The target is a DUF222 domain-containing protein from Kocuria, and the sequence used here may be a single domain of it. The site lies mainly near its C-terminus, where a helix runs out into a loop. The binder is a 115-residue nanobody (VHH). All structures and binding effects described here are computed predictions, and none is a laboratory measurement.

Target sequence: MIAPPTVTYPLDPETFEVLTQALEQHAAHREQQIHEPLLAPTAQERMRLFHEVACTDQLRCTVEDARSAGQVSLPLDPVTFEVLSTALSSYHDDQRQEAAEATPRRADLHDGGRARGAAALADRLHLQALEAAYFPLRPST

Starting nanobody: QLQLVESGGGLVQAGGSMRLSCAASRNIENFLMGWHRQAPGKQRELVAKISGGDTGYADSVKGRFTISRDNTKNTVYLQMNSLKVEDTAVYYCAAVDYATRRVYWGQGTQVTVSS

Structure prediction before any mutation:
């Protein structure tokens, strides 16, 4: 097969929010790195980061454009998979940290539960992408 | 880190049977495990996968191949029956660690089916 494998996500509100937030956060983190001399000391490294930001933004737009269709299919070429995997992993870690900071001490207990739920969903979406990328079977439902 | 070592490959006559083993260097209970194969000049393809008690198979091997796991031996098996010449390939064991999301590959074992 010449075409890359795909992962298909239903776009319920929670999944849509996790995907778009993870991609937005990833793009913002990479864009910030462009302006940090220790992390992007050469023009070549800055150009690579610019391209990654553009890919991430395109992926987020693809998810946003698919909202009314209720699902999105993402091609898992190596660049797209790397972006998606990194974005979901970072988002998972951030939400786990937010949940840990909220739970024992604050009236924001609802925020802790939301963050734990978002982290679990990000992990599940990430594992689905990993399985689709490395363990693809015939598309069938 | 996880090391995967495949064994059991070799030469077999069409219509015959063979069992491949994939020994893992540690417990694999929380892994998605699978067998892939790559025939000469072709792209690597998934043959079978197992996670917990759930299995999946490529259509080309359904009914002929069976994946199984022995967690006490940290080993995944691929039982291959009714072998065909087109099953000739290098077979690779692969694993995804659900806890770390890391992917691991073995070095492969050759299976050759002669007519």
């Amino acid at each position: 097969m010449i075409a890359p494998p795909t992962v298909t996500y239903p776009l319920d509100p929670e999944t849509f929010e996790v995907l778009t937030q993870a991609l937005e956060q990833h793009a913002a983190h990479r864009e910030q790195q462009i302006h940090e001399p220790l992390l992007a000391p050469t023009a070549q490294e800055r150009m690579r980061l610019f391209h990654e930001v553009a890919c991430t933004d395109q992926l987020r737009c693809t998810v946003e454009d698919a909202r009314s269709a209720g699902q999105v299919s993402l091609p898992l070429d190596p660049v797209t998979f790397e972006v998606l995997s990194t974005a979901l992993s970072s988002y998972h870690d951030d939400q786990r940290q937010e949940a840990a900071e909220a739970t024992p001490r604050r009236a924001d207990l609802h925020d802790g539960g939301r963050a734990r739920g978002a982290a679990a969903l990000a992990d599940r979406l990430h594992l689905q992408a990993l399985e689709a990328a490395y363990f693809p079977l015939r598309p069938s439902t | 880190q996880l090391q995967l070592v495949e064994s059991g490959g070799g030469l077999v006559q069409a219509g015959g049977s063979m069992r491949l083993s994939c020994a893992a260097s540690r417990n694999i209970e929380n892994f998605l495990m699978g067998w892939h194969r790559q025939a000469p000049g072709k792209q690597r393809e998934l043959v079978a996968k197992i996670s917990g008690g759930d299995t999946g198979y490529a259509d080309s091997v359904k009914g002929r191949f069976t994946i199984s796991r022995d967690n006490t031996k940290n080993t995944v098996y691929l039982q291959m029956n009714s072998l065909k010449v087109e099953d000739t390939a290098v077979y690779y064991c692969a694993a995804v660690d659900y806890a770390t999301r890391r992917v691991y590959w073995g070095q492969g074992t050759q299976v050759t089916v002669s007519s």

Numbering is sequential along each chain and follows no antibody scheme. The target helix presents Asp123, His126, Leu127, Leu130, Glu131 and Tyr134, and the loop continues with Phe135, Pro136 and Leu137. In the starting model, the binder's Leu32, His36, Leu46, Lys49, Ala94 and Val96 gather around target Phe135, while its CDR3 residues Tyr98, Arg101 and Val103 lie along the helix. Each step is compared with the baseline, the best design so far.

Step 1 is the mutant Lys49→Val, and its predicted target binding is diminished. In the baseline, this CDR2 lysine forms a salt bridge with target Glu131, hydrogen-bonds to the backbone of Phe135 and rests against Phe135 and Leu137. Valine is short and uncharged and can supply neither polar interaction, which may be why the model cannot place the variant reliably. Lys49 stays.

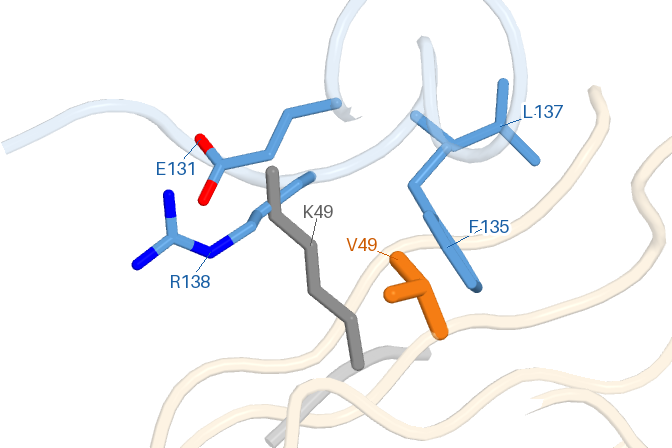
Lys49→Val, with the old side chain in gray, the new one in orange, and target Glu131, Phe135, Leu137 and Arg138 in blue. Throughout, dashed lines are the polar contacts of just the one model drawn; the text counts only contacts that most of the models share.

Step 2 is Ser51→Glu + Arg101→Lys, which, per the model, probably boosts affinity for the target. Binder Lys101 keeps the arginine's salt bridge to target Asp123 and its contacts with His126, Leu127 and Leu130. It loses the hydrogen bond to His126 but adds packing against Asp123. In CDR2, Ser51 has no stable contact, and its replacement puts a negative charge near target Glu131, which looks unfavorable. Elsewhere, binder Gln43 gains a contact with target Ile2, and binder Leu46 loses one with Pro136. The lysine is the more plausible contributor, but the pair does not isolate it. Both mutations enter the baseline.

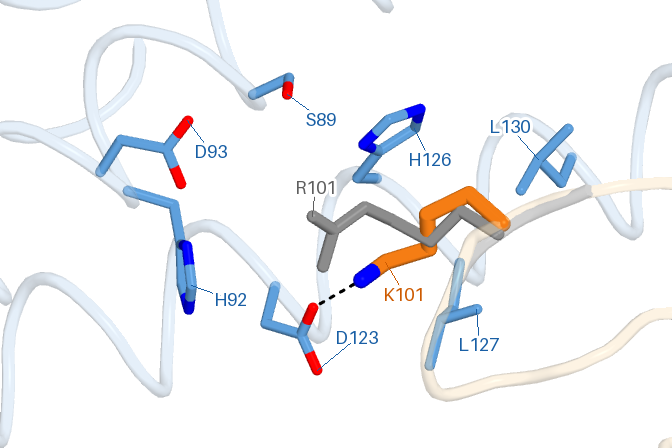
Arg101→Lys among target residues including Asp123, His126, Leu127 and Leu130.

For step 3, Leu32→Asn + Tyr57→His, the predicted affinity flag is sharply down. Leu32 in CDR1 sits against target Glu131 and Phe135, whereas Tyr57 in CDR2 only grazes Leu137. The variant has no dependable binding pose. A polar amide beside the phenylalanine ring is a likely cost, although the histidine may contribute. Neither mutation is kept.

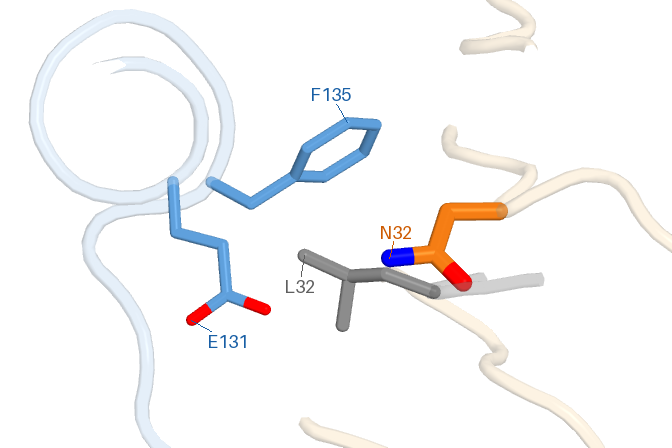
Leu32→Asn beside target Glu131 and Phe135.

In step 4 of the computational screen, Tyr57→Leu is predicted to leave binding about unchanged. Leucine brushes target Leu137 as lightly as tyrosine does, suggesting that this peripheral position does not need an aromatic ring. The baseline keeps Tyr57.

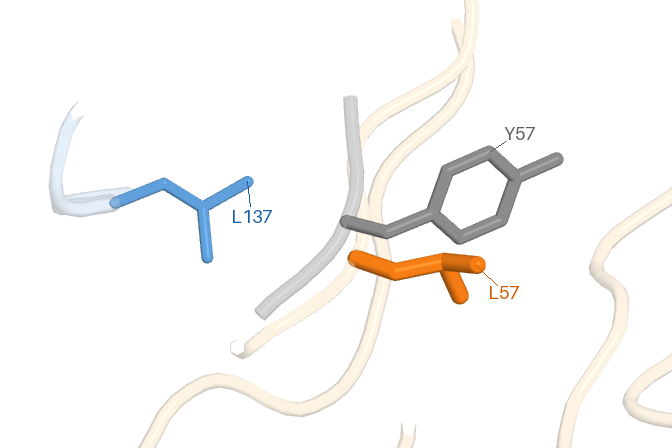
Tyr57→Leu near target Leu137.

If the binder takes Gly56→Ile + Tyr98→Ile, as in step 5, it is expected to bind less strongly. Gly56 in CDR2 hardly reaches target Leu137, while isoleucine there lies against Leu137, Arg138 and Pro139. Binder position 98 contacts target Leu127 with either side chain. The added contacts do not explain the decline, though losing glycine's backbone freedom might. The pair is dropped.

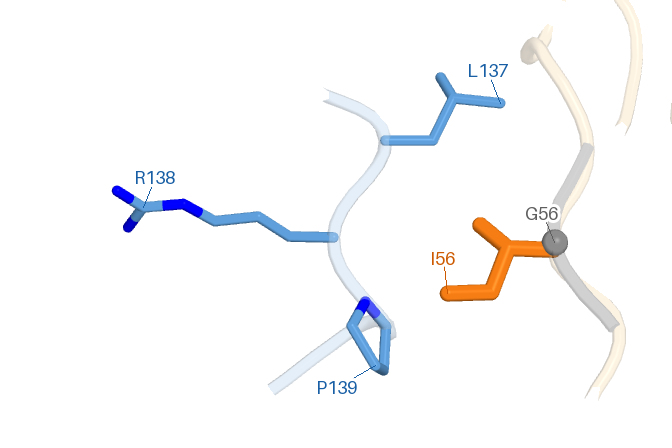
Gly56→Ile with target Leu137, Arg138 and Pro139, the old binder laid onto the new pose.

Carrying Gly34→Pro + Tyr57→Phe in step 6, the binder forms a modelled interaction far weaker than the baseline's. Gly34, at the end of CDR1, lies just within reach of target Phe135, and the variant cannot be positioned with confidence. Since binder position 57 tolerates leucine, suspicion falls on the proline, which could distort the backbone or crowd the target's ring. The baseline stands.

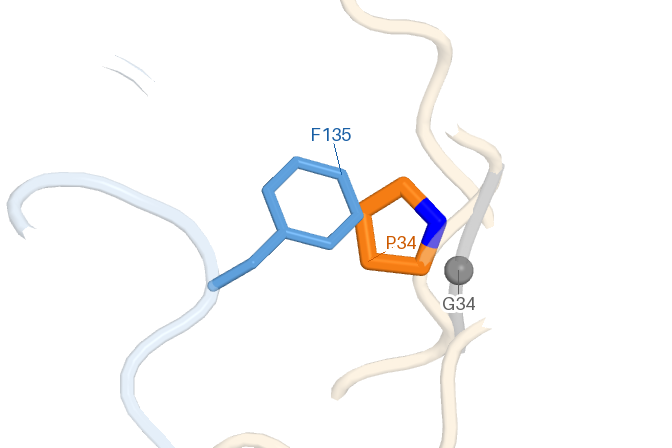
Gly34→Pro beside target Phe135, the variant laid onto the earlier design's pose.

Step 7 is the mutant Ala94→Gly + Lys101→Arg, and computed target binding is diminished. No reliable pose emerges. Glycine removes the CDR3 methyl group that touches target Phe135, while arginine restores the starting residue opposite target Asp123. A small cavity, the reversal of part of step 2, or both could be responsible. Ala94 and Lys101 stay.

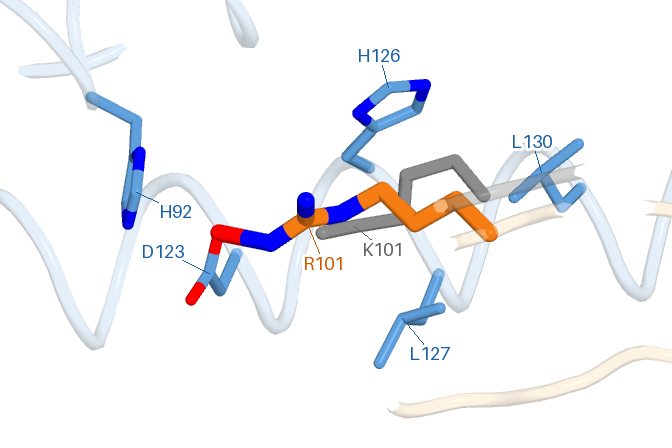
Lys101→Arg with target His92, Asp123, His126, Leu127 and Leu130.

Step 8 is Lys49→Thr, which, per the model, probably lowers affinity by a large margin. As with valine, the binder's placement becomes uncertain. Threonine offers a hydroxyl, but it is uncharged and presumably too short to reach target Glu131 or the Phe135 backbone, so polarity alone seems insufficient. The mutation is discarded.

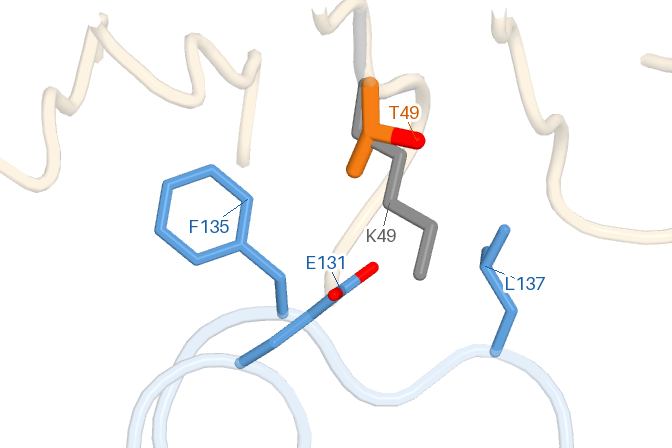
Lys49→Thr with target Glu131, Phe135 and Leu137, the variant laid onto the earlier design's pose.

For step 9, Gly34→Met, the predicted affinity flag is far down. This single mutation leaves no trustworthy pose. The glycine's faint contact with target Phe135 probably understates its role: having no side chain may leave room for the ring, room that methionine or proline would take up. Gly34 is retained.

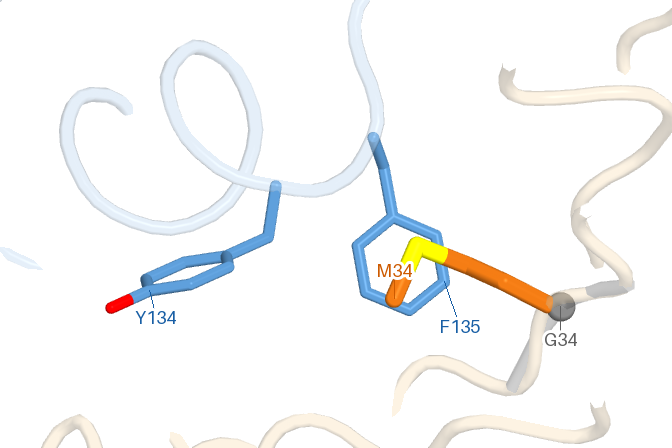
Gly34→Met with target Tyr134 and Phe135, the variant laid onto the earlier design's pose.

In step 10 of the screen, Met33→Ile + Tyr98→Ile is predicted to leave binding essentially unchanged. CDR1 position 33 still only skims target Phe135, binder Ile98 keeps the contact with Leu127, and binder Leu46 regains target Pro136. That Ile98 is tolerated here points toward Gly56→Ile as the liability in step 5, without proving it. Neither mutation is carried forward.

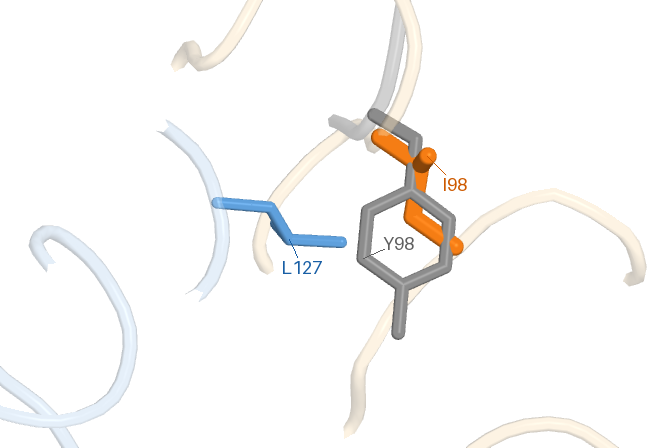
Tyr98→Ile beside target Leu127.

If the binder takes Lys49→Asn + Tyr57→Val, as in step 11, it is expected to bind far less strongly. The model settles on no convincing arrangement. Asparagine, like valine and threonine at binder position 49, lacks the length and charge to pair with target Glu131. That is the likelier cause, since binder Tyr57 has only a marginal contact with target Leu137. The baseline is unchanged.

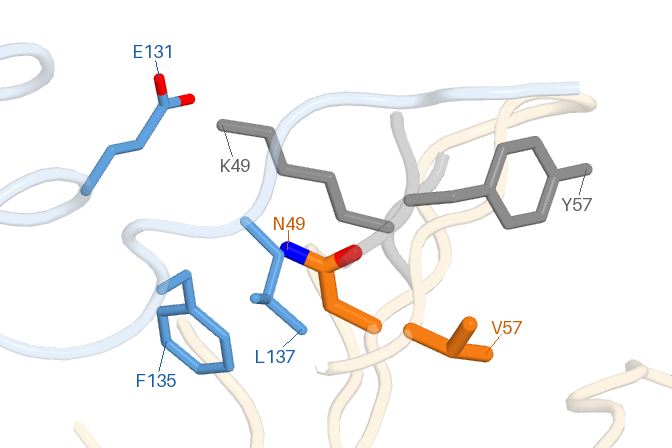
Lys49→Asn + Tyr57→Val with target Glu131, Phe135 and Leu137.

Carrying Met33→Val + Val96→Trp in step 12, the binder forms a predicted interaction much weaker than the baseline's. Val96 in CDR3 sits directly against target Phe135, which binder Met33 scarcely touches. Tryptophan may be too bulky for this space, but with no secure pose and a second mutation present, that remains an inference. Both are dropped.

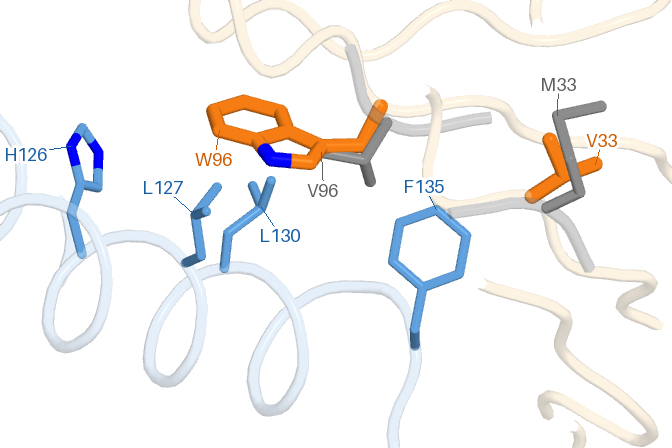
Met33→Val + Val96→Trp with target His126, Leu127, Leu130 and Phe135.

Step 13 is the mutant Ala94→Tyr + Lys101→Phe, and modelled target binding is greatly diminished. The complex is too uncertain to show new contacts. Tyrosine puts a large ring where a methyl group meets target Phe135, and phenylalanine removes the charge that pairs with target Asp123. Either could account for the loss, and neither is kept.

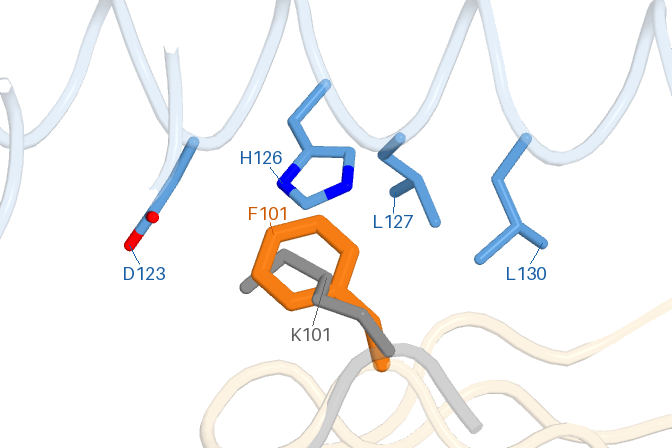
Lys101→Phe with target Asp123, His126, Leu127 and Leu130.

Step 14 is Val96→Leu, which, per the model, probably boosts affinity. Leucine keeps the contact with target Phe135 and extends to Leu130 and Glu131 on the helix, while binder Leu46 again meets target Pro136. One extra carbon and a more distant branch point appear to fill space that valine leaves open, without the bulk of tryptophan. Leu96 joins the baseline.

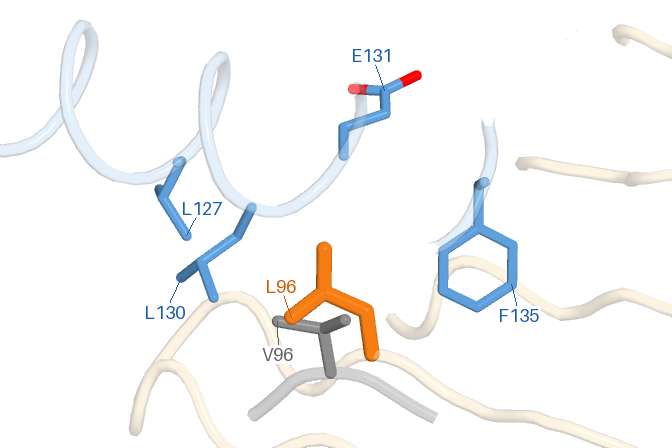
Val96→Leu with target Leu127, Leu130, Glu131 and Phe135.

For step 15, Glu29→Lys, the predicted affinity flag is about flat. Neither side chain at this CDR1 position makes a lasting contact with the target, which probably explains why even a charge reversal matters little. Glu29 stays.

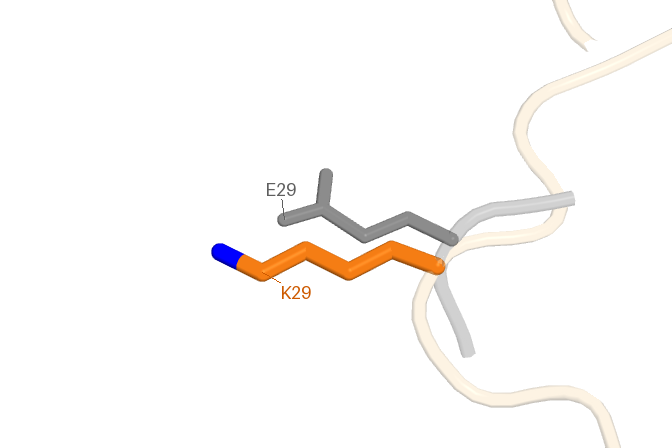
Glu29→Lys, with no target residue close enough to be drawn.

In step 16 of the screen, Asn30→Asp + Glu51→Ser is predicted to strengthen binding. CDR1 position 30 has no persistent target contact before or after. The restored Ser51 has none either, but it removes the negative charge near target Glu131. Relief of that repulsion is a reasonable explanation, although an indirect effect of binder Asp30 cannot be excluded. Both mutations are kept.

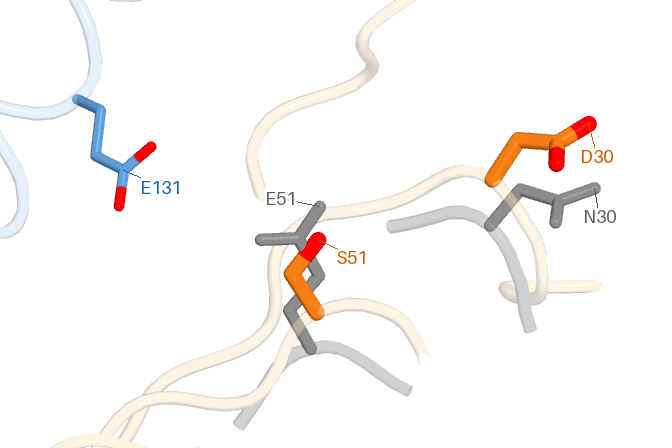
Asn30→Asp + Glu51→Ser, with target Glu131 drawn.

The best design in the series is the one from step 16, which differs from the start by Asn30→Asp + Val96→Leu + Arg101→Lys. Its predicted binding ranks far above that of the start, and its interface is modelled with moderate confidence. In this model, binder Leu96 contacts target Leu130 and Phe135, and the framework residues Gln43 and Asp59 touch target Ile2 and Ser140, respectively.

Final nanobody: QLQLVESGGGLVQAGGSMRLSCAASRNIEDFLMGWHRQAPGKQRELVAKISGGDTGYADSVKGRFTISRDNTKNTVYLQMNSLKVEDTAVYYCAALDYATKRVYWGQGTQVTVSS

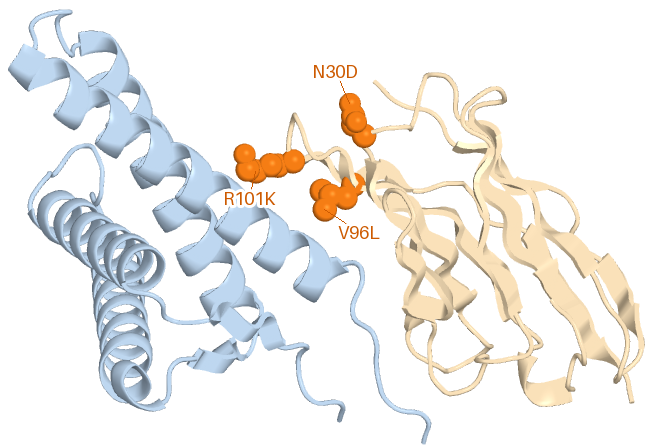
The whole final complex, with the target in pale blue, the binder in pale orange and the side chains that differ from the start as orange spheres.

The predictions favor a binder that encloses target Phe135 in a closely fitted, mostly nonpolar pocket. On the binder, that means leucine at 32, 46 and 96, a small alanine at 94 and no side chain at 34, with His36 hydrogen-bonding to the backbone of target Tyr134. They also favor two long, positive side chains on the binder: Lys49, for target Glu131 and the Phe135 backbone, and Lys101, for target Asp123 and the neighboring helix surface. Binder Tyr98 and Val103 add hydrophobic contact with target Leu127 and Tyr134, and isoleucine appears acceptable at 98.

Binder positions 29, 33 and 57 each tolerate at least one substitution. The changes to avoid, as far as these predictions go, are short neutral residues at 49 and proline or bulk at 34. With less certainty, because the evidence comes from paired mutations, they also argue against large aromatics at 94, 96 or 101, glycine at 94, a polar residue at 32, a branched one at 56, and a negative charge at 51 beside target Glu131.